# Nanobody mutations against a Synergistales nucleotidyltransferase domain protein

This site poses a problem of mixed chemistry. On a surface built from helices, strands and loops, leucines and isoleucines lie among arginines, lysines and a few acids. A binder has to shield the nonpolar side chains from water without leaving a charge buried and unpaired. The target is a nucleotidyltransferase domain protein from Synergistales, possibly one domain of it, and the binder is a nanobody (VHH).

Target sequence: MLTREIVETAHPLKIVLFGKADKGRWANDVDLLVVVPEEVPLRQTAFMLRERMRRTAVPFKLIITTPNDLEEPKRPLGLIYRHIIESGRVIYAA

Starting nanobody: QVQLQESGGGLVQAGGSLRLSCAASGNNYIIYDMGWYRQAPGKEREFVAGITREGVTAYADSVKGRFTISRDNAKNTVYLQMNSLKPEDTAVYYCAVEAASYGNPNKKTDYWGQGTQVTVSS

Modelled complex:
């Protein structure tokens, strides 16, 4: 349902659900890392996705990234995103 | 340029706790992600913990459950609460921030602190 809307809006390569499994059984946040192709305009796509997700009235965090950002060895803090993917649950893959 | 001021290191017994702080300052800069690395003698610098601007955290497996990263965006300060410290946590801890100037917000650059020593005795 939400996954379908993200797919139709951003055409992602992957969606990773994170944080929810670590917050216990009563957590109702939706925390998503969305991997999009390199050619996707990240800022515009992030804005559209955040606006659609706000309308659900569910608390959320949304991270949008690309494969190059995930594999970029010269950005030490990019390792945050790789750790998120490794500890999260993939809910969509193209 | 972004200036980083680290504090909170020191000597502590195994099982003890320390809290590191790192304040980032700089006119006309946007501070994005922040985090901590550490380097023990003779080893490569390794990732410890990071926190995105949105507040999303990540931890190295060796510290998960024992260390907690947090940030205060109003002060551009990142914190590392280190509990249940072990001798293998002994290292120089480096604050790292990703920042860009308002004049060139797409050119993000990593900035590093000078490091603070953490020593955990058996």
């Amino acid at each position: 349902m939400l996954t379908r809307e993200i797919v139709e809006t951003a055409h992602p390569l992957k969606i990773v659900l994170f944080g929810k499994a670590d917050k216990g059984r009563w957590a109702n946040d939706v925390d998503l890392l969305v991997v999009v192709p390199e050619e996707v305009p990240l800022r515009q796509t992030a804005f559209m996705l955040r606006e659609r997700m706000r309308r659900t009235a569910v608390p959320f965090k949304l991270i949008i990234t690309t494969p190059n950002d995930l594999e970029e060895p010269k950005r030490p803090l990019g390792l945050i995103y790789r750790h998120i993917i490794e500890s999260g649950r993939v809910i969509y893959a193209a | 340029q972004v200036q980083l001021q680290e504090s909170g290191g020191g000597l502590v017994q195994a099982g003890g706790s320390l809290r590191l702080s790192c304040a980032a300052s700089g006119n006309n800069y946007i501070i994005y992600d922040m985090g901590w690395y550490r380097q023990a003698p003779g080893k490569e610098r390794e990732f410890v913990a990071g926190i995105t601007r949105e507040g999303v955290t990540a931890y190295a497996d060796s510290v998960k459950g024992r260390f907690t990263i947090s940030r205060d965006n109003a002060k551009n300060t990142v914190y590392l609460q280190m509990n249940s410290l072990k001798p293998e946590d002994t290292a120089v801890y480096y604050c790292a921030v990703e920042a860009a100037s308002y004049g060139n917000p797409n050119k993000k650059t990593d900035y590093w602190g000078q490091g603070t020593q953490v020593t955990v005795s058996s």

Every structure here is computed, as is every binding outcome, and nothing has been measured. Residues are numbered sequentially along each chain, without an antibody numbering scheme. A script chooses the mutations, which are always in the binder, and each trial is compared with the incumbent, the best design so far. The first incumbent is the starting nanobody, which has no reliable predicted placement on the target.

## Trial 1: G55L+V56Q

With G55L+V56Q, the binder's predicted hold on the target loosens. These neighbours in CDR2 trade a flexible glycine for a bulky leucine and a nonpolar valine for a polar amide. Neither design settles into a dependable pose, so contacts cannot explain the difference. The starting nanobody stays.

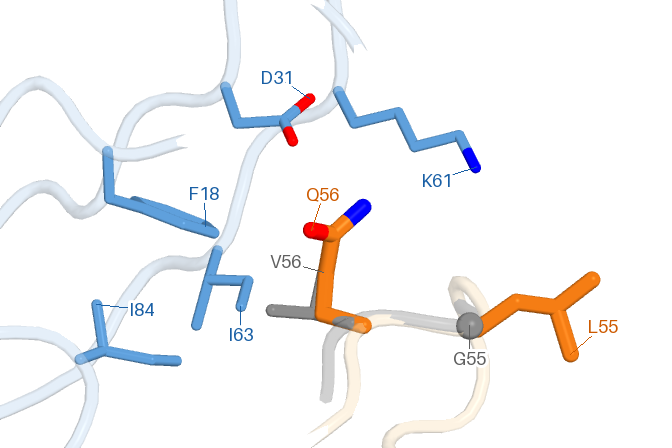
G55L+V56Q with target Phe18, Lys61, Ile63 and Ile84; in the close-ups, old side chains are gray, new ones orange and target residues blue. The close-ups each come from a single predicted structure, whose polar contacts are dashed; the text follows the consensus of the predictions, so the two can differ.

## Trial 2: E98Q+K108R

If the binder takes on E98Q+K108R, its engagement with the target will likely be enhanced. A credible pose now appears. In CDR3, Arg108 rests against target Asp69 and forms a salt bridge with it, while Gln98 grazes target Asp69, Arg75 and Leu77.

Removing an acid near Asp69 may relieve repulsion, and arginine offers more hydrogen-bond donors than lysine. Either could account for the gain, and both mutations pass into the new incumbent.

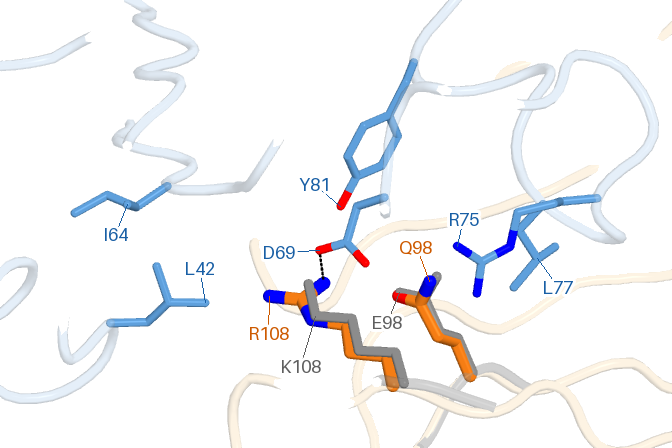
E98Q+K108R with target Asp69, Arg75 and Leu77, the old binder laid onto the new pose.

## Trial 3: E54M+R108N

The interface with E54M+R108N is likely worse than the incumbent's. Before the change, Glu54 in CDR2 lies against target Ile63 and Arg108 pairs with target Asp69. The variant has no trustworthy pose. Asparagine is short and neutral and cannot make that salt bridge, but the methionine may also be responsible. Both are dropped.

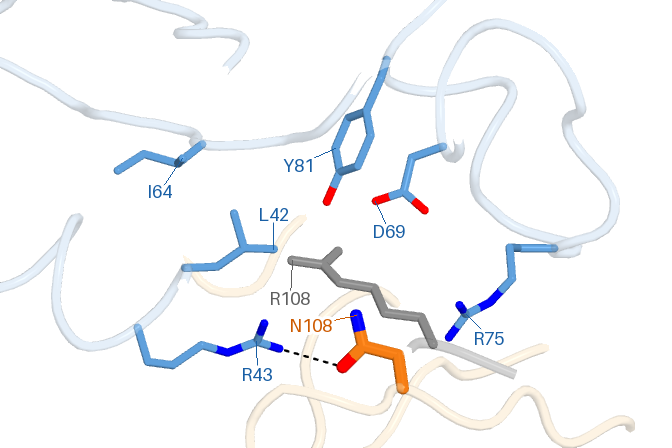
R108N with target Asp69, Arg75 and Tyr81.

## Trial 4: T52W

Next comes T52W, and predicted affinity for the target worsens. Thr52 in CDR2 sits against target Ile80, and with tryptophan there the binder can no longer be placed with confidence. An indole could in principle cover more of the isoleucine, so the result suggests too little room for it. Threonine stays.

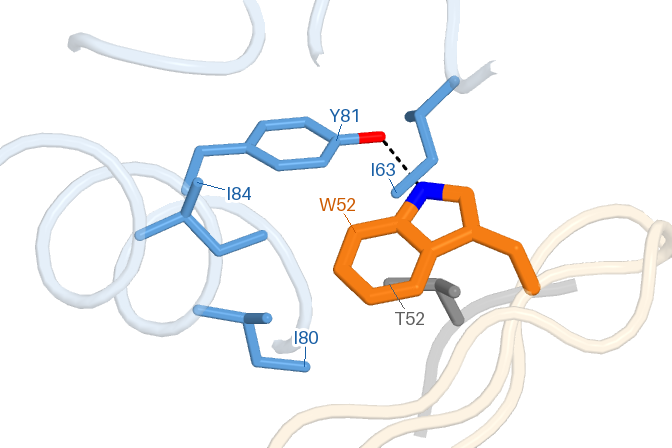
T52W with target Ile63, Ile80 and Tyr81.

## Trial 5: I30R+A58L

If I30R+A58L is made, the binder is predicted to bind the target far better. In CDR2, Ala58 already meets target Ile80 and His83. Leu58 keeps both and reaches Leu79 as well, plausibly burying more of this largely nonpolar helical face.

In CDR1, Ile30 only brushes target Arg43, and Arg30 puts a like charge close to it, which offers no obvious benefit. The contacts point toward the leucine, though this pair cannot separate the two effects. Both are carried forward.

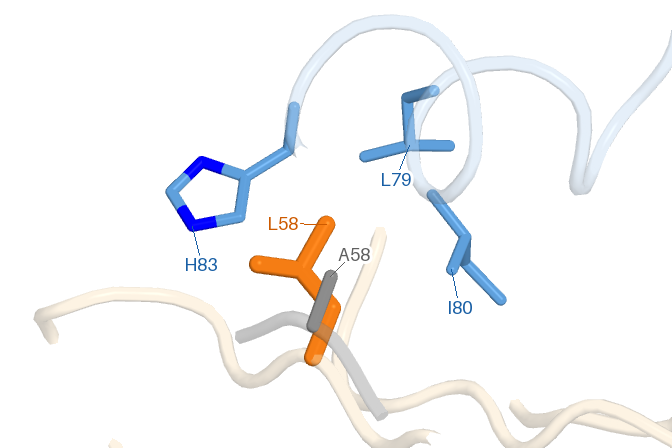
A58L with target Leu79, Ile80 and His83.

## Trial 6: R108Y

With R108Y, the modelled hold on the target loosens sharply. In the current pose, Arg108 has a backbone hydrogen bond with target Arg75, and the tyrosine variant has no dependable pose at all. A backbone bond alone does not explain a side-chain preference. The arginine's charge and reach, seen earlier at target Asp69, probably matter, and a rigid, neutral ring replaces neither. Arg108 remains.

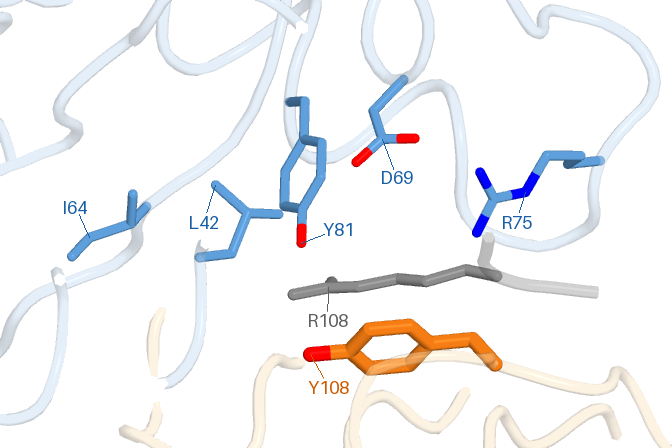
R108Y with target Asp69, Arg75 and Tyr81.

## Trial 7: G35A+L58M

If the binder takes on G35A+L58M, its engagement will likely be severely impaired. Gly35 in CDR1 lightly touches target Leu77, and Leu58 covers target Leu79, Ile80 and His83. After the change the placement is uncertain. A methyl group at 35 may crowd a tight spot, or flexible methionine may fit the helix less well than branched leucine. Neither is kept.

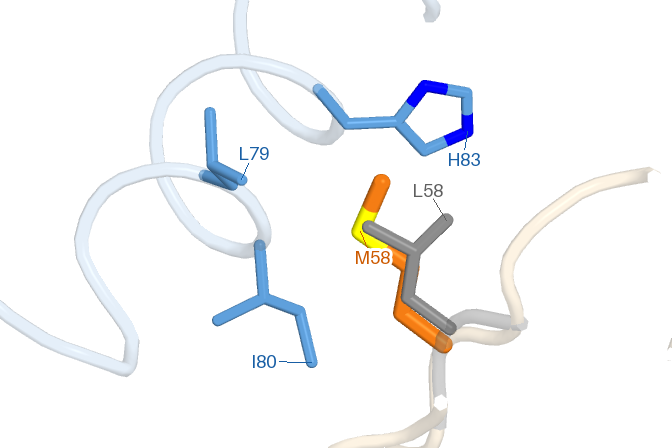
L58M with target Leu79, Ile80 and His83.

## Trial 8: G50L+Y102Q

The interface with G50L+Y102Q is likely far worse than the incumbent's. Gly50 in CDR2 makes only glancing contact with target Leu77 and Ile80, while Tyr102 in CDR3 lies against target Arg43. The variant yields no credible pose.

Leucine looks chemically suited to those nonpolar neighbours, but its branched shape may not fit. Glutamine at 102 also gives up an aromatic surface of the kind arginine often favors. The cause is unresolved, and the incumbent stands.

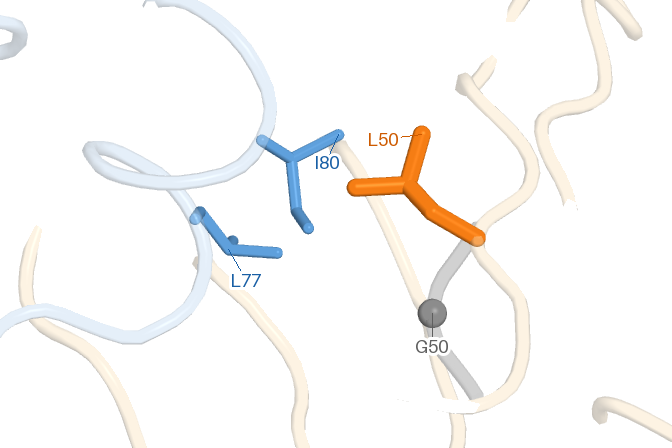
G50L with target Leu77 and Ile80.

## Trial 9: E54I+D110W

Next comes E54I+D110W, and predicted affinity drops steeply. Glu54 forms a salt bridge with target Arg50 and touches Ile63, whereas Ile54 meets only target Lys61. In CDR3, Asp110 lies against target Arg75 and Pro76 and pairs with the arginine. Trp110 keeps those neighbours and adds Leu77, but cannot form the ion pair.

Elsewhere, binder Gln98 gains a hydrogen bond to target Asp69, and binder Asp33 loses touch with target Leu77. Two lost salt bridges probably outweigh the added nonpolar contact. Both acids stay.

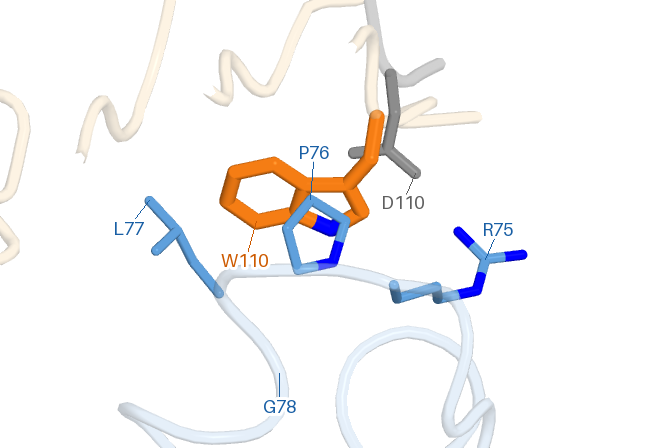
D110W with target Arg75, Pro76 and Leu77.

## Trial 10: Y32F+T52N

If Y32F+T52N is made, the binder is expected to bind far worse. Tyr32 in CDR1 skims target Arg43, Thr52 leans on target Ile80, and the variant cannot be reliably placed. Asparagine lacks threonine's branched shape and methyl group, so together with T52W this hints at a closely fitted position. The hydroxyl lost at 32 could also matter. The pair is discarded.

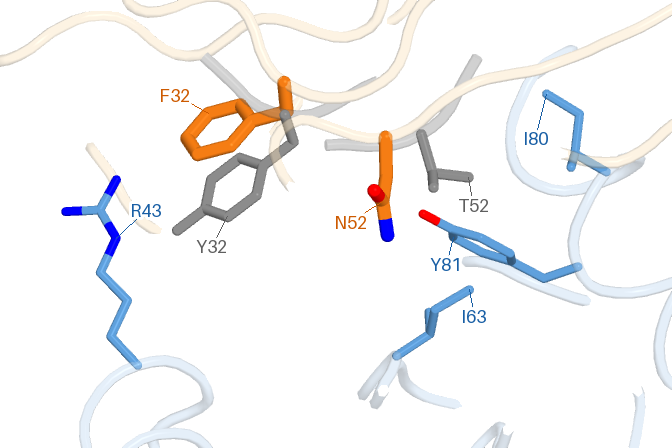
Y32F+T52N with target Arg43, Ile80 and Tyr81.

## Trial 11: D33N+G50R

With D33N+G50R, the predicted hold becomes much looser. Asp33 in CDR1 contacts target Leu77 and Tyr81 and hydrogen-bonds to the tyrosine, while Gly50 sits at the edge of target Leu77 and Ile80. No convincing pose survives. Arginine at 50 would put a long, charged group among nonpolar side chains, a plausible cost, although the effect of Asn33 cannot be separated from it. The incumbent is unchanged.

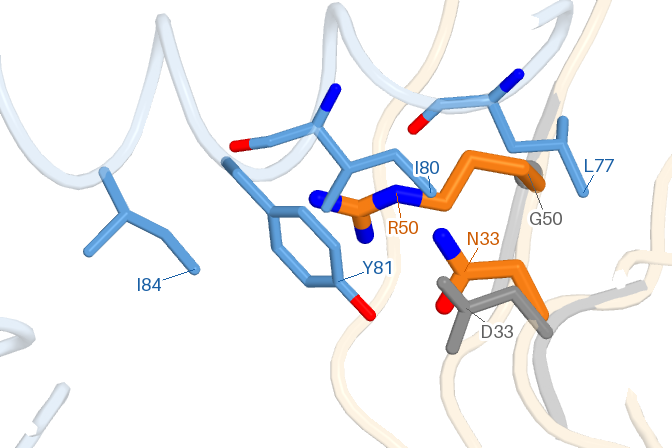
D33N+G50R with target Leu77, Ile80 and Tyr81, the variant laid onto the earlier design's pose.

## Trial 12: G50F+V56S

If the binder takes on G50F+V56S, its engagement will likely be greatly impaired. Val56 nestles among target Phe18, Lys61, Ile63 and Ile84, and Gly50 just reaches target Leu77 and Ile80. The variant's placement is unreliable. Serine would supply little of valine's nonpolar surface, and a rigid phenyl ring at 50 may be too broad for the gap. Either could explain the loss, and neither is retained.

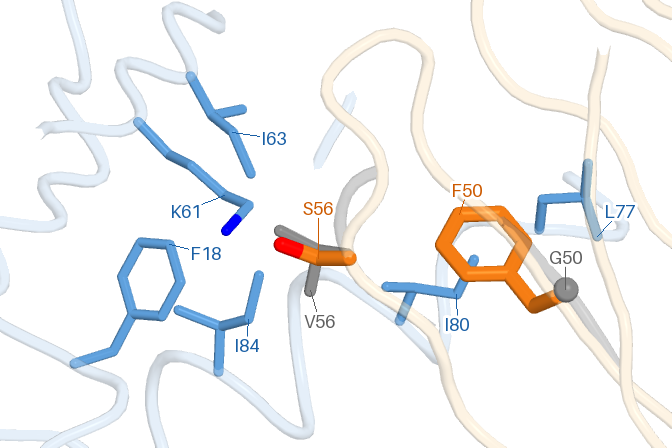
G50F+V56S with target Phe18, Ile63, Leu77 and Ile80, the variant laid onto the earlier design's pose.

## Trial 13: D33V+D110E

The interface with D33V+D110E is likely better than the incumbent's. Val33 gives up the aspartate's hydrogen bond to target Tyr81, but still touches that ring and Leu77, and adds Ile80. A nonpolar side chain plausibly suits these surroundings better than an acid.

The longer Glu110 keeps target Arg75 and Pro76 and extends to Leu77, though the salt bridge is absent from this model. Binder Ala96 and Gln98 also close onto target Leu77, and binder Glu54 onto target Lys61. The gain belongs to the pair, and both enter the incumbent.

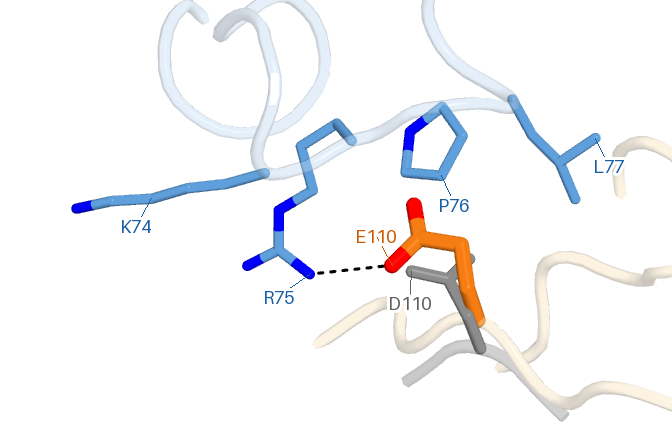
D110E with target Arg75, Pro76 and Leu77.

## Trial 14: L58A

Next comes L58A, and predicted affinity worsens. Alanine still meets target Ile80 and His83 but falls short of Leu79, and binder Arg108 no longer rests against target Asp69. This reversion isolates position 58 and supports the inference that leucine's reach contributed in trial 5, without showing what Arg30 does. Leu58 is kept.

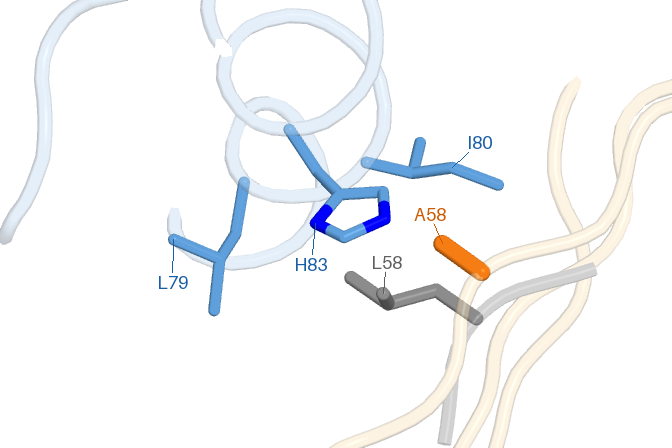
L58A with target Leu79, Ile80 and His83.

## Trial 15: G50Q

If G50Q is made, the binder is predicted to bind better. Gly50 scarcely reaches target Ile80. Gln50 lies against target Leu77 and Ile80 and hydrogen-bonds to the backbone of Pro76 and Ile80. Nearby, binder Val56 trades contact with target Ile84 for Ile80.

The position can evidently hold a side chain. Glutamine is slender and neutral, with an amide that can pair with the target's main chain. Leucine, phenylalanine and arginine each lack part of that combination, but each came with a second mutation, so their own effects remain uncertain. Gln50 is carried forward.

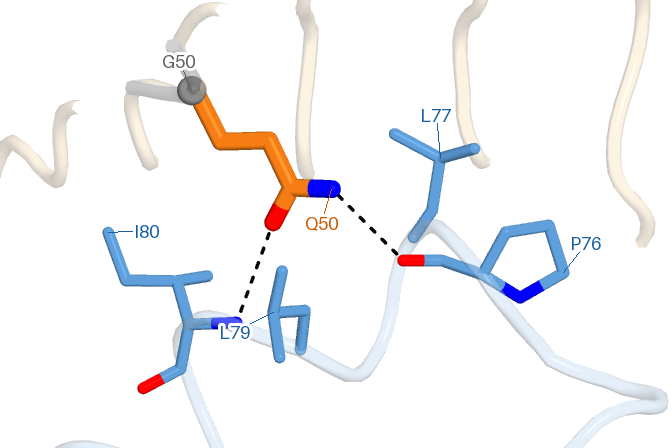
G50Q with target Pro76, Leu77 and Ile80.

## Trial 16: T57S+L58I

With T57S+L58I, the predicted hold is essentially unchanged. Ser57 in CDR2 brushes target Ile80 just as threonine does, and Ile58 covers the same target Leu79, Ile80 and His83 as leucine. Binder Val56 regains target Ile84. Position 58 seems to accept either branched isomer, at least beside Ser57. With no clear gain, the incumbent stays.

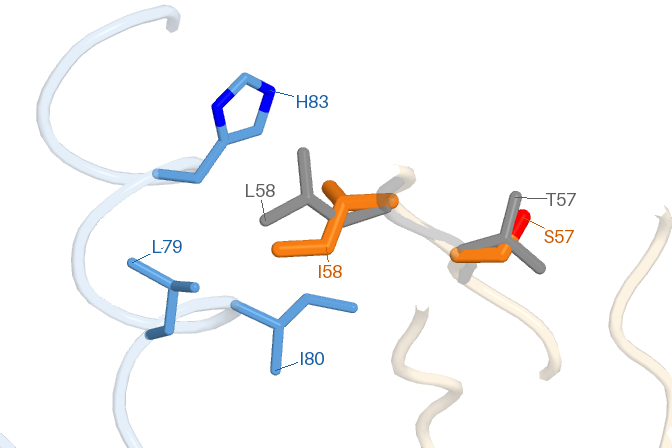
T57S+L58I with target Leu79, Ile80 and His83.

## Trial 17: T52D+V97A

If the binder takes on T52D+V97A, its engagement will likely be impaired. Asp52 touches target Ile63 in place of threonine's contact with Ile80. In CDR3, Ala97 grazes target Leu77 as valine does. Binder Glu54 loses target Ile63 and gains a backbone hydrogen bond with Lys61, while binder Gln98 and Arg108 both lose hydrogen bonds to target Tyr81.

An acid beside two isoleucines is probably a poor match, but the smaller residue at 97 could also unsettle CDR3. Both mutations are dropped.

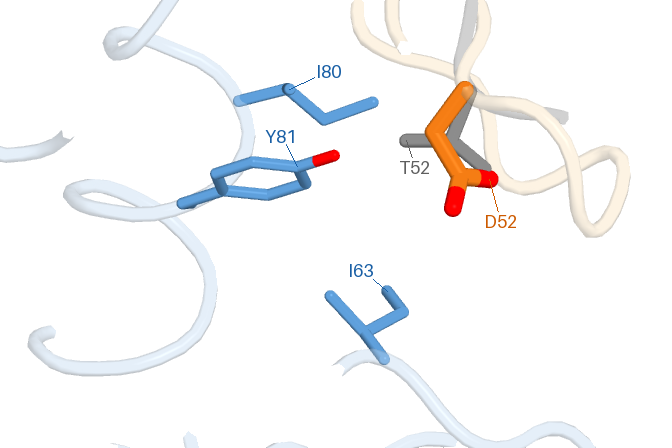
T52D with target Ile63, Ile80 and Tyr81.

## The best design

The best design is the incumbent from trial 15, which carries I30R+D33V+G50Q+A58L+E98Q+K108R+D110E. It has a confidently modelled interface and is predicted to bind far better than the starting nanobody.

Final sequence: QVQLQESGGGLVQAGGSLRLSCAASGNNYRIYVMGWYRQAPGKEREFVAQITREGVTLYADSVKGRFTISRDNAKNTVYLQMNSLKPEDTAVYYCAVQAASYGNPNKRTEYWGQGTQVTVSS

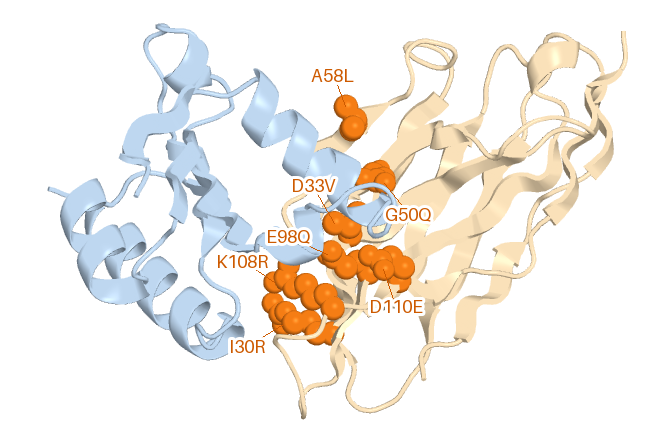
The whole final complex, with the target pale blue, the binder pale orange and side chains that differ from the start shown as orange spheres.

## What this target wants from a binder

The predictions favor close, mostly nonpolar coverage of the target's helical stretch from Pro76 to His83. Binder Val33 and Thr52 supply compact, branched side chains at target Ile80, and leucine or isoleucine at 58 reaches target Leu79. Gln50 adds a neutral amide that bonds to the target backbone. Framework Tyr37, Phe47 and Trp112, never varied here, help cover target Pro76 and Leu79, while binder Val56 extends the interface to target Phe18 and Lys61.

Around this patch, the models favor matched polar partners. In the final complex, binder Arg108 pairs with target Asp69, binder Glu54 with target Arg50, and binder Glu110 with target Arg75. Binder Gln98 and Arg108 hydrogen-bond to target Tyr81. Further along CDR3, Tyr102 and Pro105 lie against target Arg43, and Asn106 bonds to the backbone of target Glu38, Val40 and Leu42. Binder Arg30, now near the like charge of target Arg50, has no demonstrated benefit.

Single mutations argue against tryptophan at 52, tyrosine at 108 and alanine at 58. Paired mutations suggest, less firmly, avoiding asparagine or aspartate at 52, polar residues at 56, leucine, phenylalanine or arginine at 50, and loss of the acids at 54 and 110.